# Shaping a minibinder for a nucleotidyl transferase domain

The target comes from a Hyphomicrobiales protein annotated as containing a polymerase nucleotidyl transferase domain. The binder is a helical miniprotein of 94 residues.

Target sequence: MRPSAALRARMGAVRAVIARYPVQNPRIFGSASRGDDLDGSDLDLLVDPMETTTLFDLAGLKLELEALLGVAVDIATPLALRSGIDRAIADDLRPL

Starting binder sequence: MSKKEKEESYKKMEEKLEKLKEELKTVKDKEDRERFIFAIKYLEDFIKGVKETGSEKVIKPMSKIMERFKKYNVNPIIRDIIDDILKEAKKVVQ

A model of the two together, with the target as the first chain:
Amino acid sequence: MRPSAALRARMGAVRAVIARYPVQNPRIFGSASRGDDLDGSDLDLLVDPMETTTLFDLAGLKLELEALLGVAVDIATPLALRSGIDRAIADDLRPL
Amino acid sequence: MSKKEKEESYKKMEEKLEKLKEELKTVKDKEDRERFIFAIKYLEDFIKGVKETGSEKVIKPMSKIMERFKKYNVNPIIRDIIDDILKEAKKVVQ
Repeated sequence: MRPSAALRARMGAVRAVIARYPVQNPRIFGSASRGDDLDGSDLDLLVDPMETTTLFDLAGLKLELEALLGVAVDIATPLALRSGIDRAIADDLRPL
Repeated sequence: MSKKEKEESYKKMEEKLEKLKEELKTVKDKEDRERFIFAIKYLEDFIKGVKETGSEKVIKPMSKIMERFKKYNVNPIIRDIIDDILKEAKKVVQ
């Protein structure tokens, strides 16, 4: 299944899962955001971690969303995207 | 892998992390300091997960997140240390 289709079908549940983790401002980018994703594509999810957020939290979020959506979910944070967000990703950002 | 061999791998990962902490002491650029602090924080979590669980089910998703952080981090010291720790962890994870 395409990540964009899976997300569209389960948006409410996705938001509920994310809300249980110590992250803020969830947004997607990449092919799923543009709508040109393929079957087997990753869902690129950008979140803002809090000071208390651990790698265990991010891994747990990744696994829970993957189980819910049946697609690979790739978690990103702003510092992982070098000096903020590059131009291509910035144009793609779509809040959840 | 023997208990002694696992402890050797843990020590190697911890030594790499200490090198990163030492490098941070001389980093002046605000954005670079944030990258080091972030990397150190999550590598501490990662090493803890390896030592406490040794489980591929737990470690694999953490490794994927760290690979993304490595991929987009322009600092070669951070990239190399993350890479070294991830490779070392593969030796002990089932």

The site centers on a largely hydrophobic target helix bearing Leu55, Phe56, Leu58, Ala59, Lys62 and Leu63, entered through a threonine-rich loop. Nearby lie a strand with Asp74, Ile75 and Ala76, and a stretch running from Thr77 through Leu79, Ala80 and Leu81 to Arg82. The binder meets this surface mainly with its second and third helices.

Every structure and binding outcome here comes from computation, with nothing measured in the laboratory. Each trial mutates the best design so far and is compared with it.

## 1. Pro61Ala

Is Pro61Ala worth making in the binder?

Result: Probably, yes. A gain in binding is predicted. Position 61, in the binder's third helix, rests against target Ala59, Lys62 and Leu63 with either residue. Elsewhere, binder Lys57 reaches target Leu63, and binder Arg35 and Tyr72 form hydrogen bonds to the backbone of target Leu81 and Arg82, respectively. Alanine stays small while restoring the backbone NH that proline lacks, which may let the helix settle better. The mutation is carried forward.

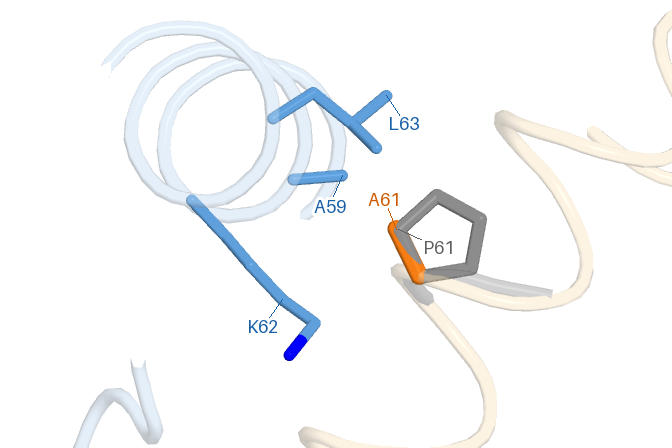
Pro61Ala beside target Ala59, Lys62 and Leu63, with the old side chain gray, the new one orange and target residues blue. Each close-up shows one of several predicted models, with close polar atoms joined by dashes; only those that persist from model to model count as bonds in the text.

## 2. Val74Pro

If you tried Val74Pro, what would you anticipate for binding?

Result: Essentially no predicted change. In the loop after the binder's third helix, proline leans on target Arg82 as valine did. Loops often accommodate proline more easily than helices do. Binder Arg35 loses its hydrogen bond to target Leu81 at no evident cost. Valine stays.

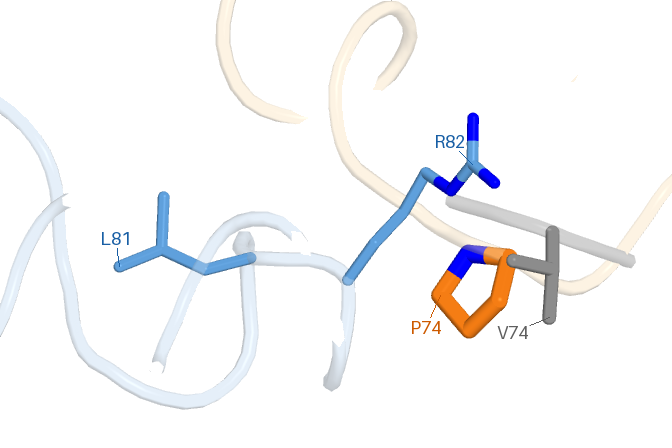
Val74Pro with target Leu81 and Arg82.

## 3. Lys57Glu

Suppose Lys57Glu is introduced. What happens to binding?

Result: Predicted binding stays put. Both side chains lie against target Leu63 from the early part of the binder's third helix. Leucine is uncharged, so the contact probably uses the carbon stem that lysine and glutamate share. The bond from binder Arg35 to target Leu81 again disappears. Lysine is retained.

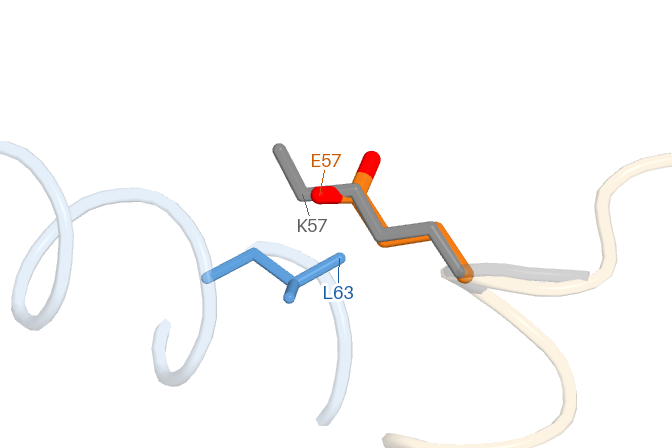
Lys57Glu next to target Leu63.

## 4. Asp45Ser

Would Asp45Ser be a useful mutation?

Result: Probably not; binding is predicted to fall. Asp45, in the binder's second helix, fits against target Thr54, Leu55 and Phe56 and hydrogen bonds to the Leu55 backbone. Serine keeps the bond but gives up the packing, and binder Lys48 loses touch with target Phe56.

The start of a helix exposes backbone NH groups and favors a nearby negative charge. Aspartate therefore seems to cap the target helix and fill the space in a way that small, neutral serine cannot. Aspartate stays.

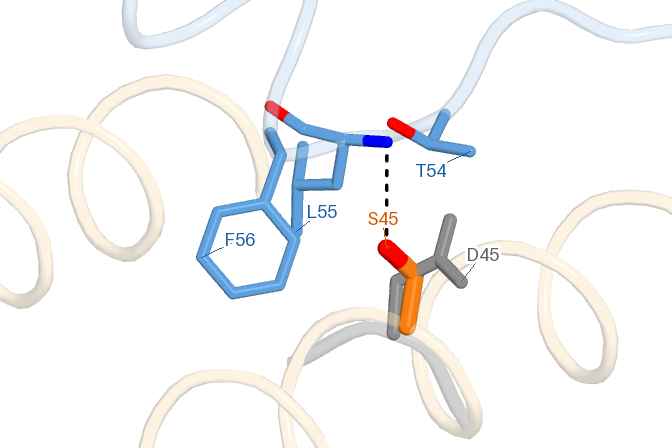
Asp45Ser at target Thr54, Leu55 and Phe56.

## 5. Arg35Asp

What outcome would you expect from Arg35Asp?

Result: Much the same binding is predicted. Arg35, in the binder's second helix, hydrogen bonds to the backbone of target Leu81. Aspartate instead forms a salt bridge with target Arg82, as does binder Glu31, while the backbone bond between binder Tyr72 and that arginine is lost. The new charge pairs may simply offset the lost bonds. The mutation is not kept.

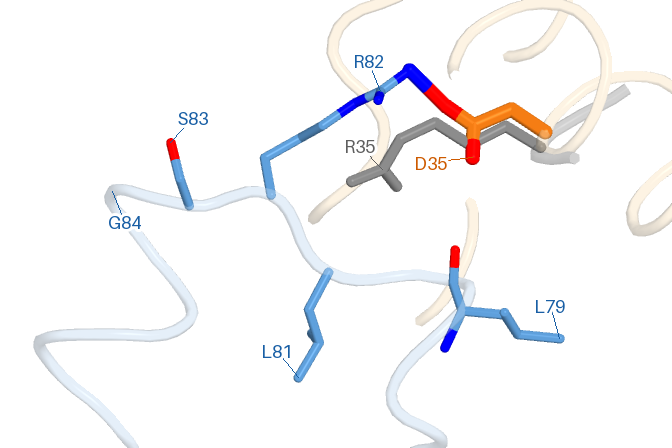
Arg35Asp near target Leu79, Leu81 and Arg82.

## 6. Tyr72Phe

Say Tyr72Phe goes into the binder. How does binding respond?

Result: It holds steady in the prediction. Tyr72, late in the binder's third helix, packs against target Leu81 and Arg82 and shares a backbone hydrogen bond with Arg82. Phenylalanine, lacking the hydroxyl, trades these for contact with target Ile85. The tyrosine's particular contacts appear dispensable, but the best design so far is unchanged.

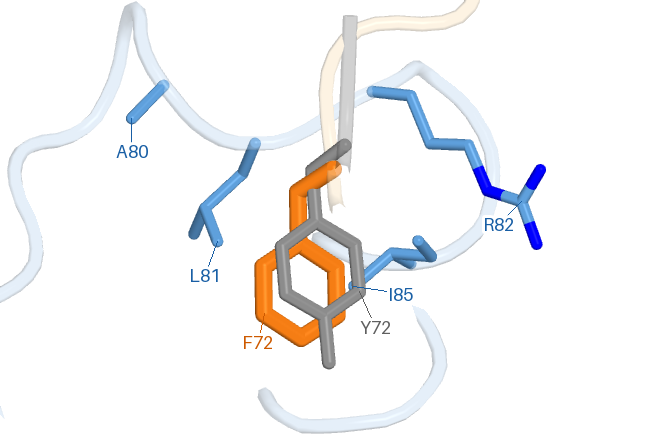
Tyr72Phe with target Leu81, Arg82 and Ile85.

## 7. Tyr72Gly

Is there anything to gain from Tyr72Gly?

Result: Probably, yes. Stronger binding is predicted. Glycine gives up the tyrosine's packing and backbone bond, and only grazes target Ala80 and Arg82. Binder Arg35 now packs against target Leu79, while binder Arg68 loses its packing against target Asp74.

The contacts alone do not explain the gain. Since tyrosine and phenylalanine perform alike, removing the ring may relieve crowding, or glycine's flexibility may suit the end of the helix. Tyr72Gly joins Pro61Ala in the best design so far.

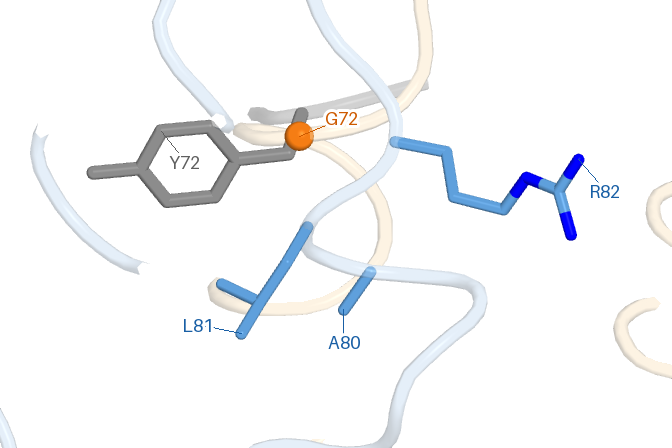
Tyr72Gly beside target Ala80, Leu81 and Arg82.

## 8. Lys48His

If you tried Lys48His, how would binding fare?

Result: Essentially no change is expected. From the binder's second helix, lysine and histidine both rest on target Phe56. An aromatic ring can accept either a lysine chain or another ring as a neighbor, and neither shows an advantage here. Lysine remains.

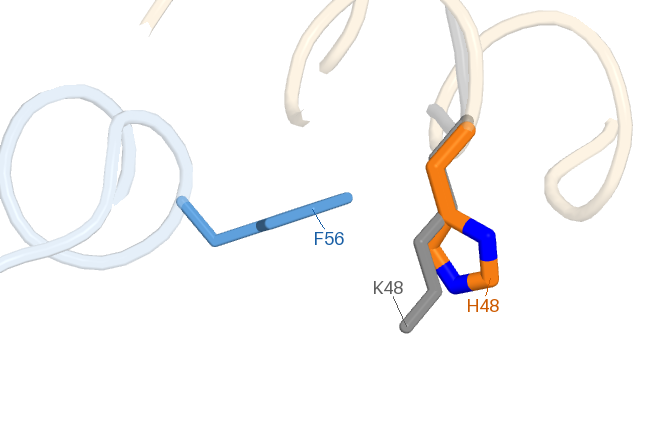
Lys48His against target Phe56.

## 9. Val74Gln

Suppose the binder receives Val74Gln. What happens?

Result: Modelled binding stays level. In the design carrying Gly72, the loop residue Val74 no longer has a stable target contact. The longer glutamine reaches target Arg82, but binder Tyr42 loses contact with target Thr54 and Leu55. The extra reach brings no net benefit, and valine stays.

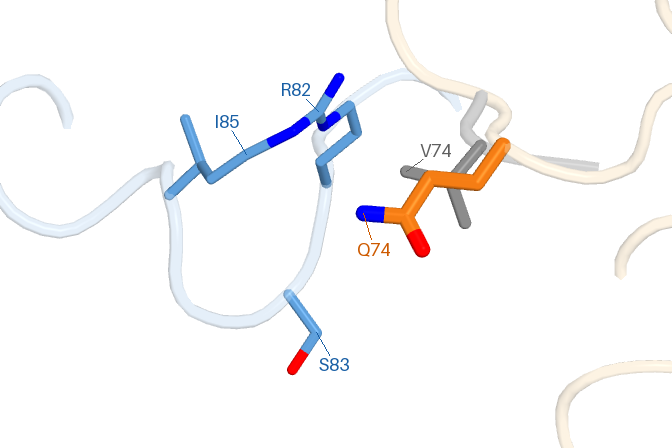
Val74Gln near target Arg82, Ser83 and Ile85.

## 10. Ala61Phe

Is Ala61Phe worth a try?

Result: Probably not; binding is predicted to fall sharply. Binder Ala61 sits against target Ala59, Lys62 and Leu63. Phenylalanine keeps the first two, leaves Leu63 and reaches Leu58 and Ile75. Binder Lys57 and Lys64 gain salt bridges to target Glu66 and Asp74, respectively, and binder Arg68 meets target Ala80. However, binder Tyr42 loses target Thr54 and Leu58, and binder Arg35 loses its packing on target Leu79.

The likely explanation is that the ring is too bulky for this close approach between helices and shifts the whole interface. New contacts need not mean a better fit. Alanine is retained.

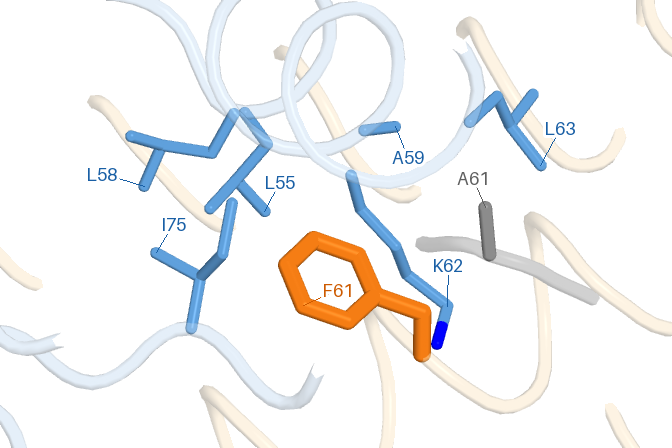
Ala61Phe among target Leu58, Ala59, Lys62, Leu63 and Ile75.

## 11. Val58Leu

What would you anticipate from Val58Leu?

Result: Little difference in predicted binding. Val58, in the binder's third helix, only brushes target Ala59 and Leu63. Leucine extends to target Phe56, a chemically suitable hydrophobic partner, though one that binder Asp45, Lys48 and Met62 may already cover well enough. The mutation is not adopted.

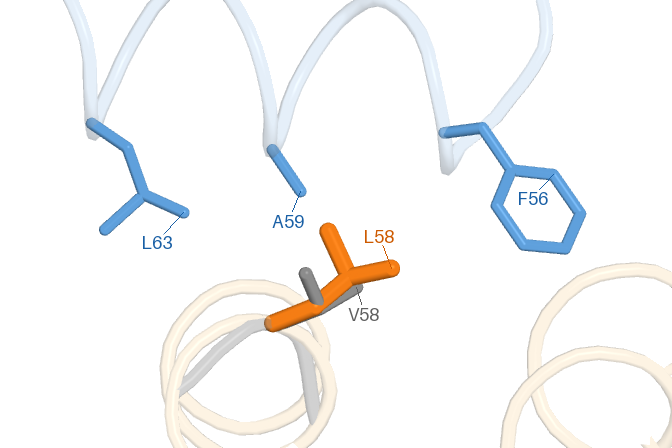
Val58Leu with target Phe56, Ala59 and Leu63.

## 12. Met66Leu

With Met66Leu introduced, what becomes of binding?

Result: It is predicted to stay put. Both residues reach from the binder's third helix to target Leu55, suggesting that either medium-sized hydrophobic side chain serves. Binder Gly72 gains a backbone hydrogen bond with target Ala80, while binder Tyr42 slips off target Thr54. Methionine stays.

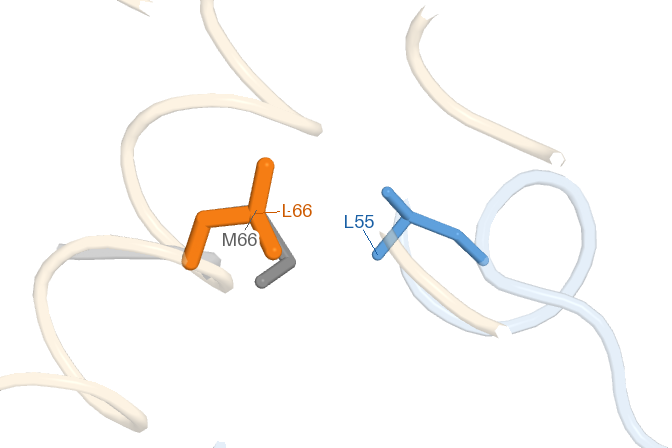
Met66Leu against target Leu55.

## 13. Phe38Asn

Would Phe38Asn pay off?

Result: Not for binding; no change is expected. Phe38, in the binder's second helix, covers target Thr77 and Leu79. The smaller, polar asparagine keeps only the Leu79 contact. Losing an aromatic ring at an interface is often costly, so this tolerance suggests that the patch contributes modestly. Phenylalanine remains.

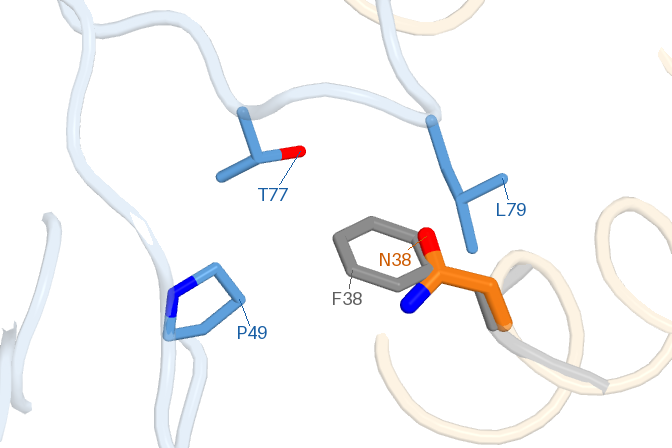
Phe38Asn near target Pro49, Thr77 and Leu79.

## 14. Val74Ile

If you tried Val74Ile, what would follow?

Result: Essentially no change in computed binding. Neither valine nor isoleucine makes lasting contact with the target from this binder loop, so the added carbon apparently has nothing to bury itself against. Valine is kept.

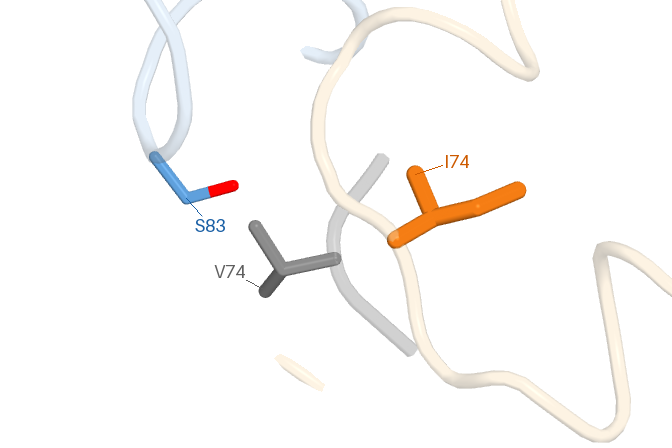
Val74Ile with target Ser83.

## 15. Lys57Arg

Say Lys57Arg is made. Where does that leave binding?

Result: About where it was, by prediction. Arginine preserves the positive charge but only skims target Leu63, which binder Lys57 packs against. Together with the glutamate trial, this suggests that neither the charge nor the closeness of this contact matters much. Lysine stays.

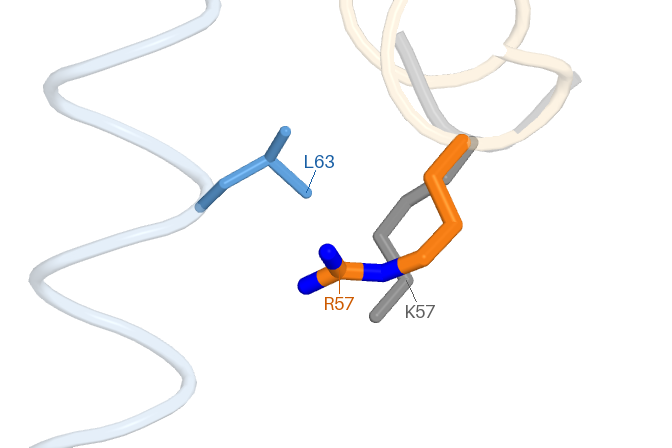
Lys57Arg next to target Leu63.

## 16. Glu44Lys

Is Glu44Lys worth making?

Result: Not for binding, which is expected to be unchanged. Although it adjoins Asp45 in the binder's second helix, position 44 has no consistent target contact with either residue. The reversed charge presumably faces solvent. Glutamate is retained.

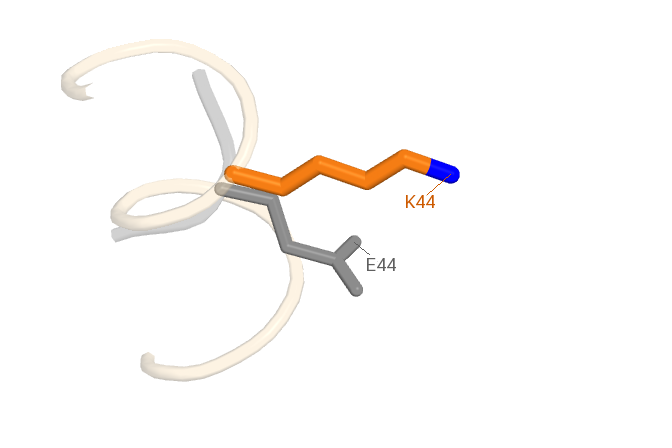
Glu44Lys, with no target residue close enough to be drawn.

## 17. Val74Pro

What would you expect from Val74Pro now that the binder carries Gly72?

Result: Essentially no predicted change, as before. This time neither valine nor proline holds a contact with the target. Stiffening this binder loop seems to matter little with either tyrosine or glycine at position 72. The mutation is set aside.

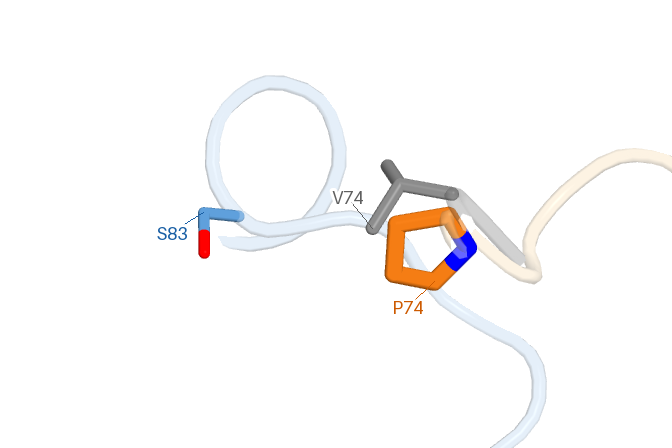
Val74Pro with target Ser83.

## 18. Glu31Tyr

Suppose Glu31Tyr is introduced. What happens to binding?

Result: Predicted binding does not move appreciably. Glu31, in the binder's second helix, has no regular target partner. Tyrosine just grazes target Leu81, and binder Tyr42 loses contact with target Thr54. The ring probably buries too little surface to help. Glutamate stays.

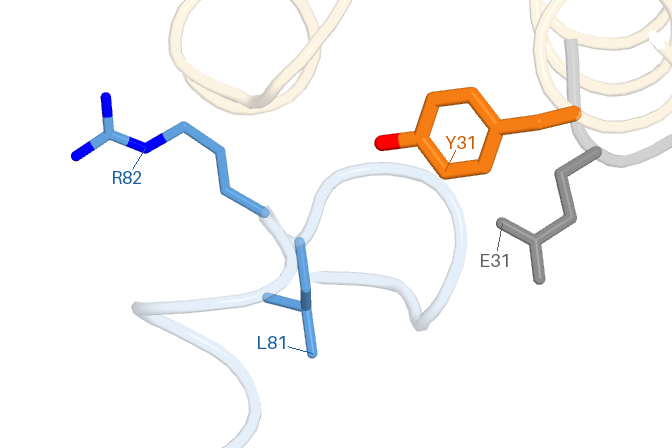
Glu31Tyr near target Leu81 and Arg82.

## 19. Phe38Thr

Is Phe38Thr a worthwhile mutation?

Result: Not for binding; no change is predicted. Where binder Phe38 packs against target Thr77 and Leu79, threonine makes only glancing contact with Leu79. Binder Tyr42 also loses target Thr54. As with asparagine, the ring appears to be optional. The mutation is not carried forward.

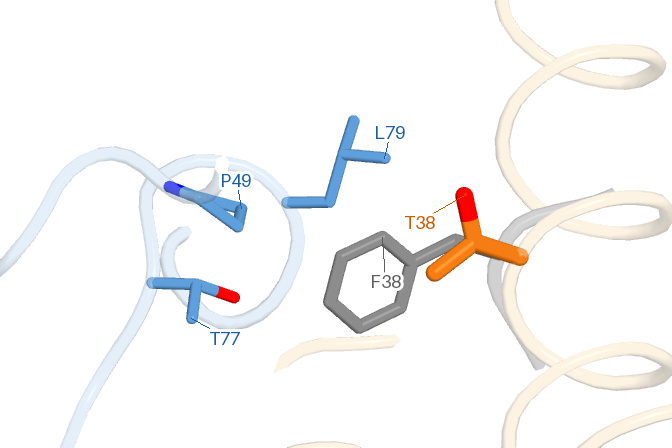
Phe38Thr near target Pro49, Thr77 and Leu79.

## The best design overall

The best design is Pro61Ala/Tyr72Gly. It is predicted to bind better than the starting design, and its interface is modelled with confidence.

Final binder sequence: MSKKEKEESYKKMEEKLEKLKEELKTVKDKEDRERFIFAIKYLEDFIKGVKETGSEKVIKAMSKIMERFKKGNVNPIIRDIIDDILKEAKKVVQ

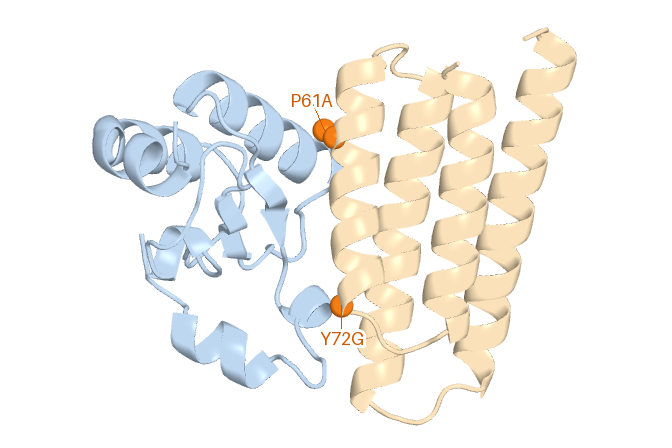
The whole final complex, with the target pale blue, the binder pale orange and the side chains that differ from the start as orange spheres.

## What does this target want from a binder?

The predictions favor a close fit along the target helix from Leu55 to Leu63. At its start, they prefer aspartate to serine at binder position 45, where it both bonds to the backbone and packs. Farther along, they favor a small residue suited to a helix at binder position 61, with alanine ahead of proline and far ahead of phenylalanine. At binder position 72, facing target Ala80 to Arg82, glycine is favored over an aromatic ring.

In the final model, binder Tyr42, Phe46, Met62, Ile65 and Met66 surround target Leu55 with hydrophobic side chains, and binder Phe69 covers target Leu79 and Ala80. Binder Lys41 hydrogen bonds to the backbone of target Glu51 and Thr53, and binder Arg68 pairs with target Asp74. Of these binder positions only 66 is varied, and it accepts leucine, so the needs of the rest are inferred from structure alone.

Binder positions 31, 35, 38, 44, 48, 57, 58 and 74 tolerate the substitutions tried, and extra contacts there bring no predicted gain. The predictions argue chiefly against bulk at position 61 and against trimming Asp45 to serine.